User: A binder has to displace water from a protein surface and repay that cost with well-fitted nonpolar contacts and hydrogen bonds. How does a nanobody manage this on an NlpC/P60 domain-containing protein from Frankia?

Target: MRKFREPDYGENGFDCSGLTRAAYAAAGITIPRVAQDQFDAGPRLSPGTPLEIGDLVFYGTSEFDITHVGIYIGSGNMVNAPRRGAPVRTETYVRSSYRGATRPAA

Starting nanobody: EVQLVESGGGLVQPGGSLTLSCAASGFTFSSYVMAWYRQAPGKKRELVAYITPSGNTAFMKSVKGRFTISRDNAKNSVYLQMNSLRAEDTAVYYCAAGRWAFVFSYWGQGTLVTVSS

A model of the two together, with the target as the first chain:
């Protein structure tokens, strides 16, 4: 077993994709470490597909420059780690930089 | 109906210990991530610790080494052992349950922990 099995969870020591990876690992699902790779791994939701709790939501300047990811928690909100050192927080998933969502594992 | 019922909160002196318990019903306890959150007055609620169905644990940095978390699937219960308590640990502590870490669908009513001399 590798040492990364325990999340590096300080007071708020996750980066965005570290948080989503830890969330899915708790459900027994491995997703990539880097946000771009999480987006590319999919499966991507078609535009207009309603989000469900657990869906990954992605942001960036394009589909090839994903800079942030969060996890949808319902009612138009996501949980995310905005950057390493910042608190994990709940906020709206709606941003102009939104690039789409994925629903890993099923 | 899903219920999470916390107990074990109270007043304790700095350096003291408490064990919080959370009894769960209404869902398949053994397949859920169980967590403890806390909220101090005027502060945002923060994740203290979680334990996965497989028994893996994680802790916030300020409590690591002082707190432990365990679960008893036969009793549908999760426990938070709090040692070396400090004034900064004063908060209402909430039990939570969900299918993913950080994404919790069920919450208890909370139990107050006050650390004061």
């Amino acid at each position: 077993m590798r040492k990364f099995r325990e999340p590096d969870y300080g007071e708020n020591g996750f980066d965005c994709s570290g948080l989503t990876r830890a969330a899915y690992a708790a459900a027994g699902i491995t997703i990539p470490r880097v946000a771009q790779d999480q987006f590319d791994a999919g499966p991507r939701l078609s535009p207009g597909t309603p989000l469900e709790i657990g869906d990954l939501v992605f942001y960036g300047t394009s589909e090839f420059d994903i800079t942030h990811v969060g996890i949808y928690i319902g009612s138009g909100n996501m949980v995310n780690a905005p950057r390493r050192g910042a608190p994990v927080r709940t906020e709206t998933y709606v941003r102009s930089s939104y690039r789409g969502a994925t629903r890993p594992a099923a | 109906e899903v219920q999470l019922v916390e107990s074990g909160g109270g007043l304790v002196q700095p350096g003291g210990s408490l064990t919080l318990s959370c009894a769960a019903s209404g869902f398949t306890f053994s397949s859920y991530v169980m967590a403890w959150y806390r909220q101090a007055p005027g502060k945002k609620r923060e994740l203290v610790a979680y334990i996965t169905p497989s028994g893996n644990t994680a802790f916030m940095k300020s409590v690591k080494g002082r707190f432990t978390i365990s679960r008893d699937n036969a009793k549908n219960s999760v426990y938070l052992q709090m040692n070396s308590l400090r004034a900064e640990d004063t908060a209402v502590y909430y039990c939570a349950a969900g299918r993913w870490a950080f994404v919790f669908s069920y919450w208890g009513q909370g139990t107050l922990v006050t650390v004061s001399s």

Reply: Comparing substitutions offers clues. Every structure and effect here is predicted, and none comes from a binding measurement. Numbering runs sequentially along each chain, without an antibody scheme.

User: Is V33→F, in the binder's CDR1, expected to enhance or reduce affinity?

Reply: It is expected to reduce it. Phenylalanine is bulkier than valine, but neither design settles into a reliable pose, so contacts cannot explain the loss. The start remains the running best.

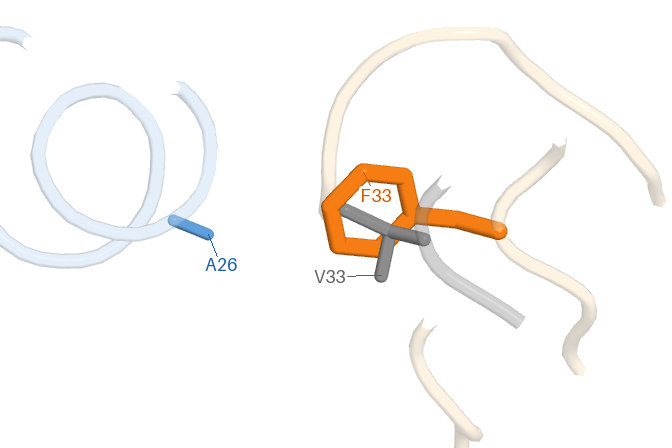
V33→F near target A26, with the old side chain gray, the new one orange and the target blue. Each close-up shows one of several predicted models, with close polar atoms joined by dashes; some don't hold up in repeat predictions, and the text doesn't count them.

User: Would P53→I in CDR2, together with W100→Y in CDR3, tighten or loosen the grip?

Reply: They tighten the predicted grip greatly, and a defined pose appears where there was none. Binder I53 rests against target A27 and forms a backbone-to-backbone hydrogen bond with target A26. Binder Y100 lies against target A23, Y24 and A27 on a helix, and G54 on a strand. Replacing proline frees the backbone and restores its amide hydrogen, while tyrosine may fit more easily than tryptophan, but this trial cannot divide the credit. Both substitutions enter the running best.

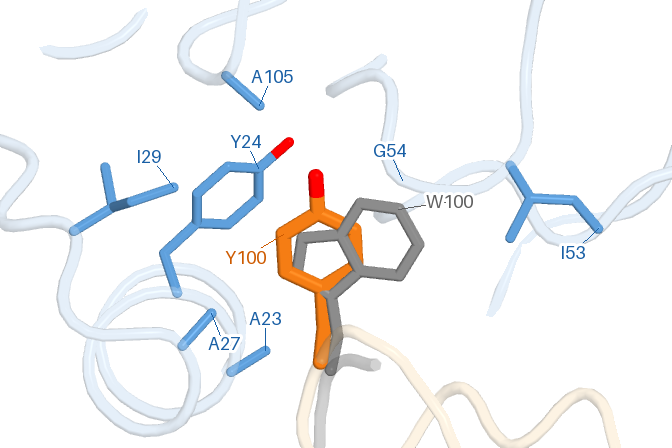
W100→Y among target A23, Y24, A27 and G54.

User: Does F102→M in CDR3 make the nanobody bind better?

Reply: No, predicted binding is far worse. Binder F102 nestles among target Y9, F14, L19 and A23, and with methionine no dependable pose remains. Both side chains are nonpolar, which suggests that this patch needs the broad, rigid ring as well as hydrophobicity. F102 stays.

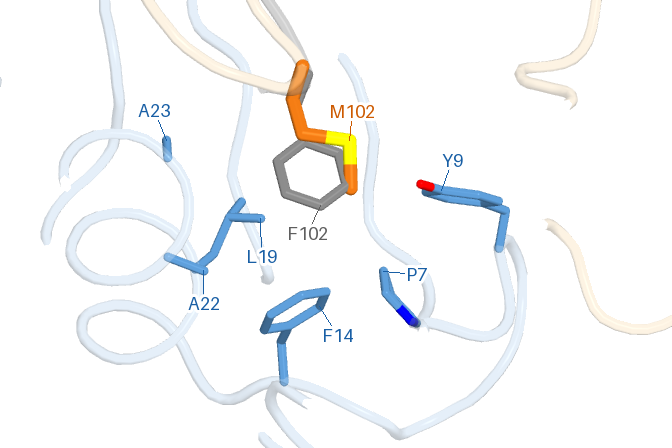
F102→M among target Y9, F14, L19 and A23.

User: Does a variant with A58→K in CDR2 and Y100→H gain or lose affinity relative to the running best?

Reply: It loses predicted affinity. Binder A58 touches target E6, whereas lysine finds no lasting partner despite its opposite charge. Binder H100 keeps target A23 and Y24 but gives up A27 and G54, plausibly because its ring is smaller. Elsewhere, binder K61 gains a salt bridge to target E11 and binder F102 reaches target A22, apparently without making up the difference. Neither substitution is kept.

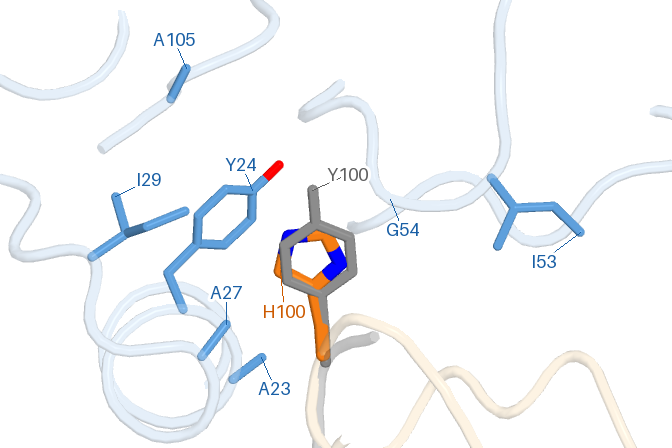
Y100→H beside target A23, Y24, A27 and G54.

User: Should N56→A in CDR2 be affinity-enhancing or affinity-reducing?

Reply: It is expected to be neither. Neither residue holds a consistent target contact in this comparison, so the amide seems dispensable. Binder F102 again picks up target A22, with no evident benefit, and the running best keeps N56.

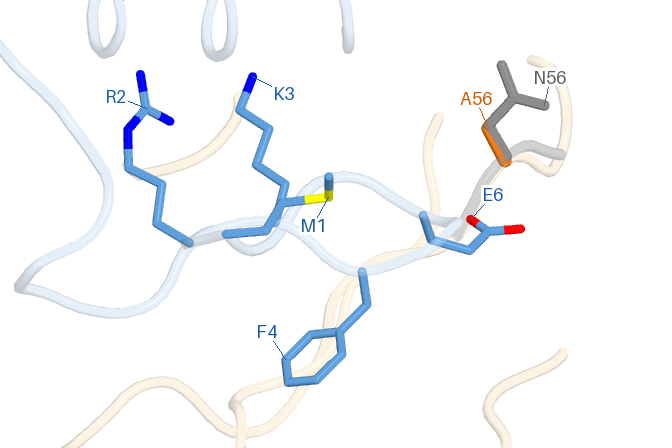
N56→A near target M1, R2, K3, F4 and E6.

User: Would F104→W in CDR3 strengthen or weaken the hold on the target?

Reply: It strengthens the modelled hold greatly. Yet neither ring stays in contact with the target, and the gain in packing lies elsewhere, between binder framework residue L47 and target Y9. The larger ring might brace CDR3 or adjust how the nanobody sits, though the contacts do not establish why the effect is so large. W104 joins the running best.

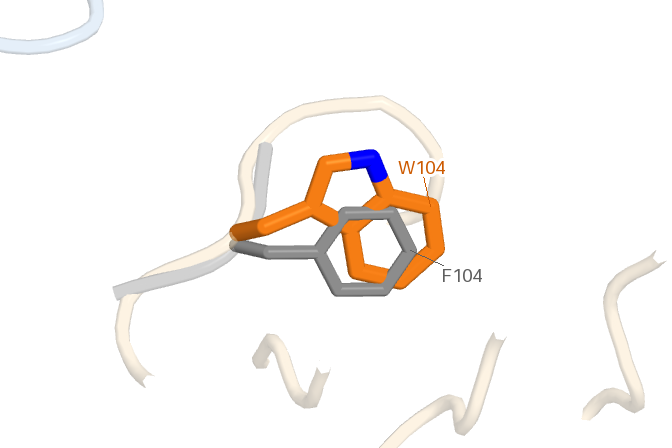
F104→W, with no target residue close enough to be drawn.

User: Do R99→L and A101→E, both in CDR3, improve binding?

Reply: No, computed binding falls sharply. Binder R99 hydrogen-bonds to the backbone of target A27, and binder A101 shares a backbone hydrogen bond with target A23. The variant adopts a different pose, with L99 unengaged and E101 against target I73. Leucine's side chain cannot donate a hydrogen bond, and glutamate brings charge to a largely nonpolar surface, so either could be responsible. Both are dropped.

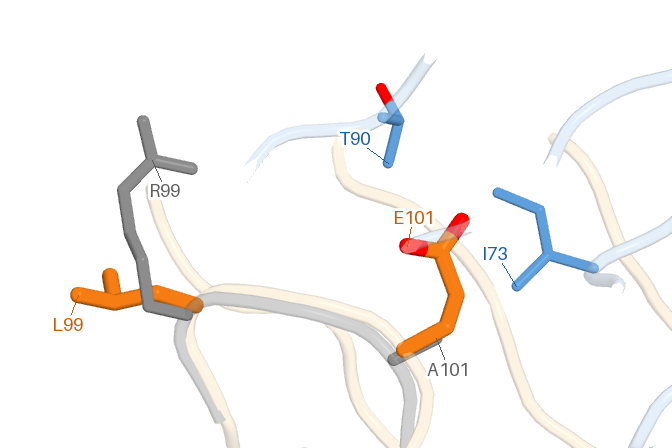
R99→L and A101→E with target I73 and T90, the two binders superimposed.

User: Is affinity gained or lost with Y50→F in CDR2?

Reply: It is predicted to be lost. Binder Y50 leans on target Y9, while phenylalanine only grazes target A26 in a shifted pose. The sole chemical difference is the hydroxyl, which may help position the ring, although no specific hydrogen bond accounts for that. Y50 is retained.

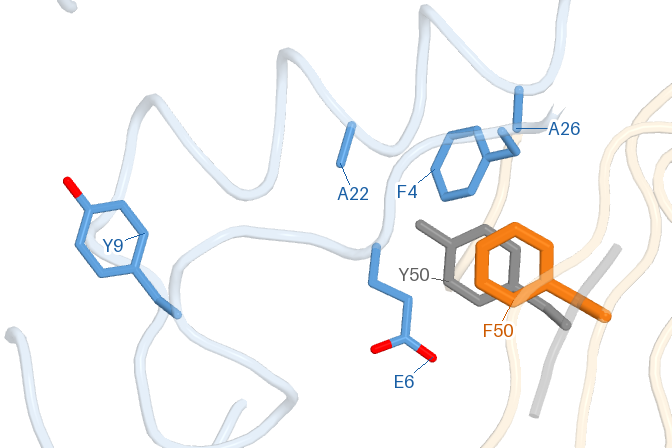
Y50→F near target Y9, A22 and A26.

User: Is V103→Y in CDR3 expected to raise or lower affinity?

Reply: It is expected to lower it substantially. Binder V103 fits against target I71 and I73, two aliphatic strand residues, and the tyrosine variant has no convincing placement. A compact branched side chain probably suits a space that a long aromatic one overfills. The running best keeps valine.

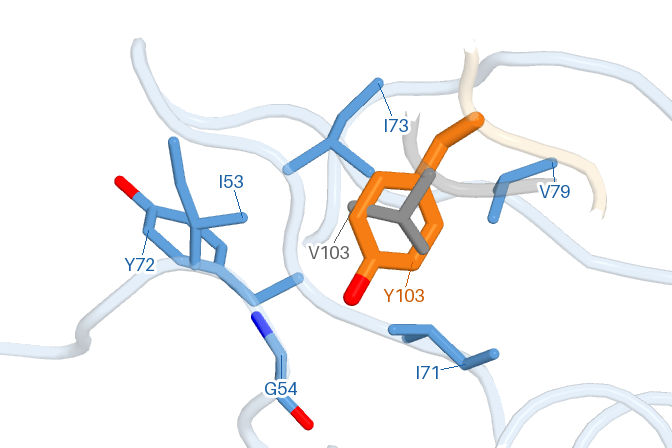
V103→Y beside target I71, Y72, I73 and V79.

User: Would combining Y50→F and Y100→H tighten or loosen the grip?

Reply: It loosens the predicted grip considerably. The nanobody takes up another pose, in which its residue 50 trades target Y9 for I73. Its residue 100 leaves the helix for target V79 and V88, hydrogen-bonding to the latter's backbone. These new contacts seem a poor exchange for the old ones, and both tyrosines stay.

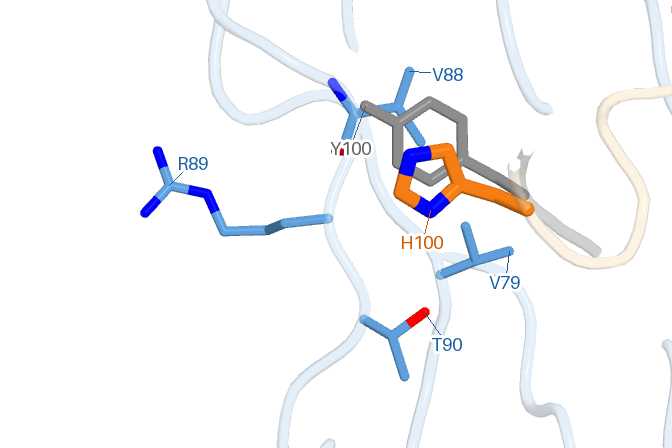
Y100→H with target V79, V88, R89 and T90, the two binders superimposed.

User: Does R99→M make for better binding?

Reply: No, modelled binding is worse. Methionine merely brushes target A27, where arginine donates a hydrogen bond to the backbone, and binder F102 also loses target Y9. Methionine offers length without a polar tip, so this single substitution suggests that arginine's tip helps seat the loop. R99 remains.

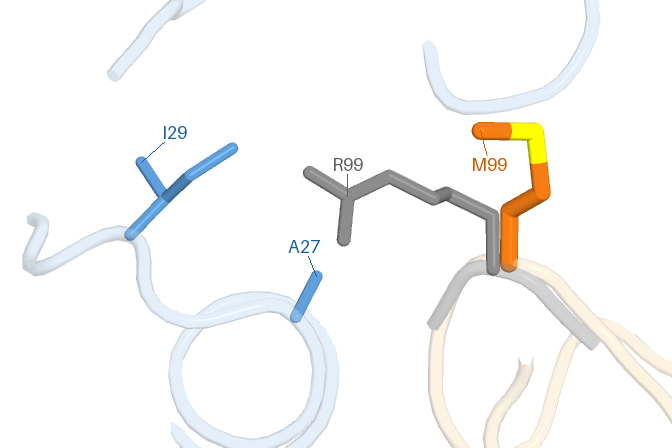
R99→M beside target A27 and I29.

User: Does the variant with F59→Y in CDR2 and F102→L lose or gain affinity?

Reply: It loses a great deal of predicted affinity. Binder F59 skims target P7, D8 and Y9, while tyrosine makes no persistent contact. Binder F102 spans target Y9, F14, L19, A22 and A23, of which leucine retains only L19. That shrinkage fits the earlier methionine result, although F59→Y may contribute too. Neither is carried forward.

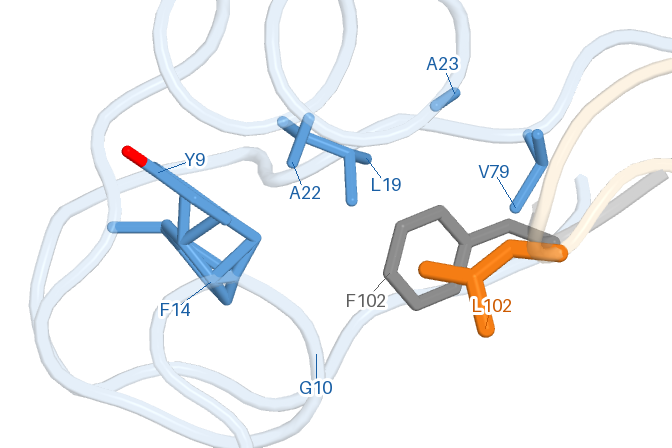
F102→L among target Y9, F14, L19, A22 and A23.

User: Is V103→W likely to enhance affinity or reduce it?

Reply: A large reduction is expected. Valine's fit against target I71 and I73 gives way to a complex with no trustworthy pose. Tryptophan fares much as tyrosine does, strengthening the inference that room is limited here. V103 stays.

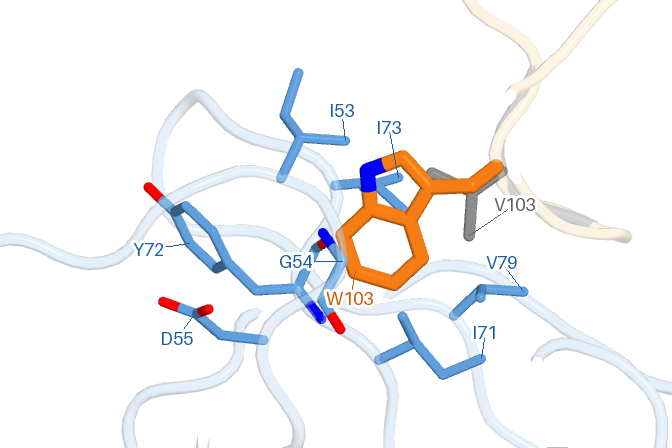
V103→W near target I71, I73 and V79, with the variant overlaid on the earlier pose.

User: Would T52→R in CDR2 with R99→Y make the hold firmer or looser?

Reply: Far looser, according to the prediction. Binder T52 sits against target A26, and binder R99 bonds to the neighbouring A27 backbone. The variant cannot be placed reliably. Arginine may crowd the helix where threonine fits, and tyrosine may lack the geometry for R99's hydrogen bond, but the effects cannot be separated. The running best is unchanged.

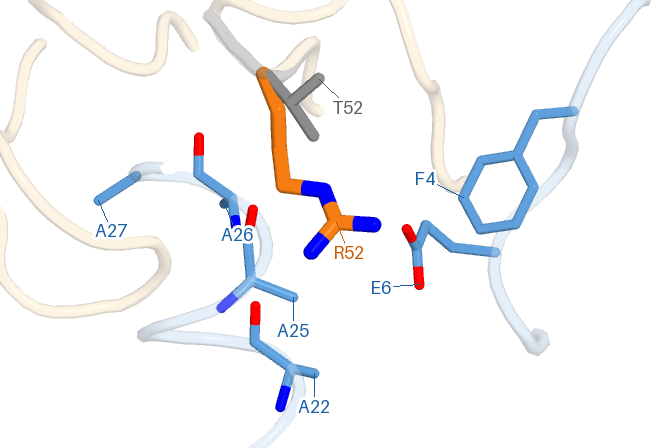
T52→R near target A22, A25, A26 and A27, with the variant overlaid on the earlier pose.

User: Do Y50→T and R99→F help the nanobody bind?

Reply: No, predicted binding is much weaker, and no clear pose emerges. Threonine has no ring to lay against target Y9, and phenylalanine has no side-chain donor for target A27. Single substitutions show both binder positions to be sensitive, so each could contribute. Neither change is adopted.

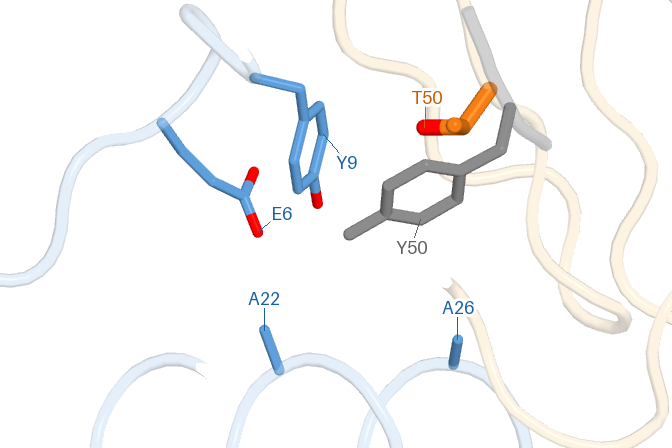
Y50→T near target E6, Y9, A22 and A26.

User: Relative to the running best, is affinity gained or lost with Y100→H and F102→E?

Reply: The prediction is a heavy loss. The binder's two original rings cover the target helix and the adjoining Y9 and F14, whereas the variant has no well-defined position. Burying glutamate among nonpolar residues would carry a steep cost in lost hydration, and histidine may compound it by covering less surface. Both are set aside.

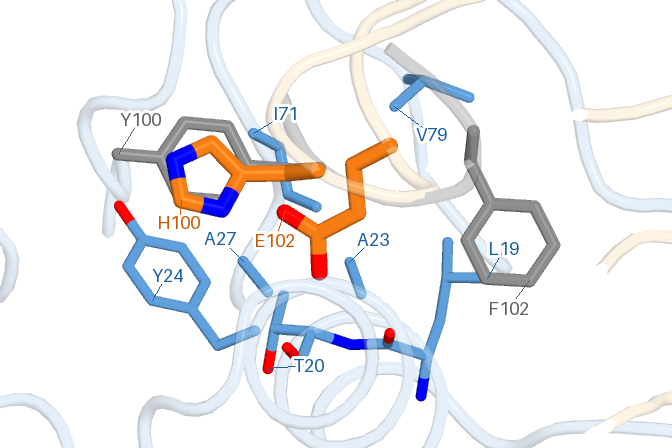
Y100→H and F102→E near target L19, A23, Y24 and A27, with the variant overlaid on the earlier pose.

User: Would Y50→W and Y100→W tighten or loosen the grip?

Reply: They loosen the computed grip markedly. The pose shifts, and binder W50 loses target Y9 and only just reaches A26. Binder W100 keeps target A23, Y24 and G54 but exchanges A27 for the target's I53. The larger rings may push the nanobody out of register, though neither can be blamed alone. The tyrosines are kept.

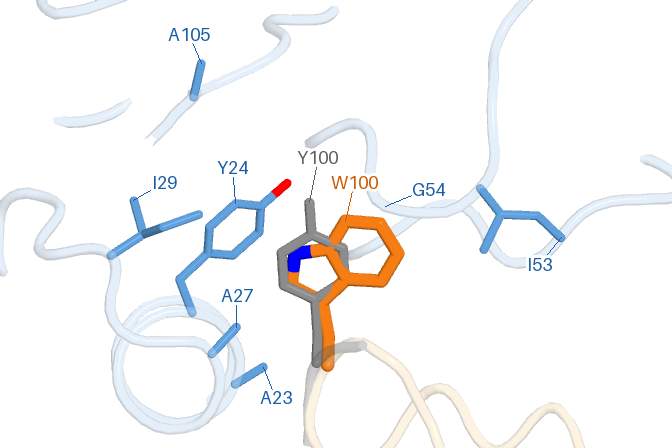
Y100→W among target A23, Y24, A27, I53 and G54.

User: Which design is best overall?

Reply: The one carrying P53→I, W100→Y and F104→W. It is predicted to bind far better than the start, with moderate confidence in its interface.

Its sequence: EVQLVESGGGLVQPGGSLTLSCAASGFTFSSYVMAWYRQAPGKKRELVAYITISGNTAFMKSVKGRFTISRDNAKNSVYLQMNSLRAEDTAVYYCAAGRYAFVWSYWGQGTLVTVSS

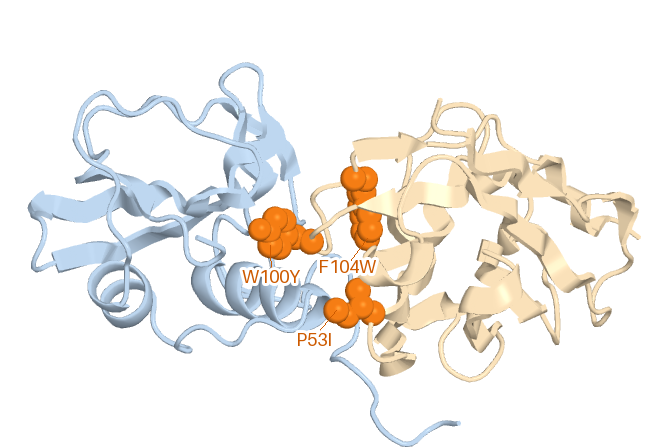
The whole complex, with the target pale blue, the binder pale orange and the side chains from P53→I, W100→Y and F104→W as orange spheres.

User: What does this target want from a binder?

Reply: The predictions favor closely fitted nonpolar packing around its alanine-rich helix, secured by hydrogen bonds to the helix backbone. In CDR3, that means tyrosine at 100 over target A23, Y24 and A27, phenylalanine at 102 among target Y9, F14 and L19, and compact valine at 103 against target I71 and I73. Binder R99 supplies a hydrogen bond through its side chain, while binder I53 and A101 use their backbones. Tyrosine at binder position 50 suits target Y9, and the small binder residues V33 and T52 rest on target A26. Tryptophan is favored at binder position 104, probably for an indirect reason.

The predictions argue against aromatic bulk at binder positions 33 and 103, and against removing the ring at 102, the hydroxyl at 50 or the polar tip at 99. Paired substitutions also caution, less directly, against glutamate at 101 or 102 and histidine at 100.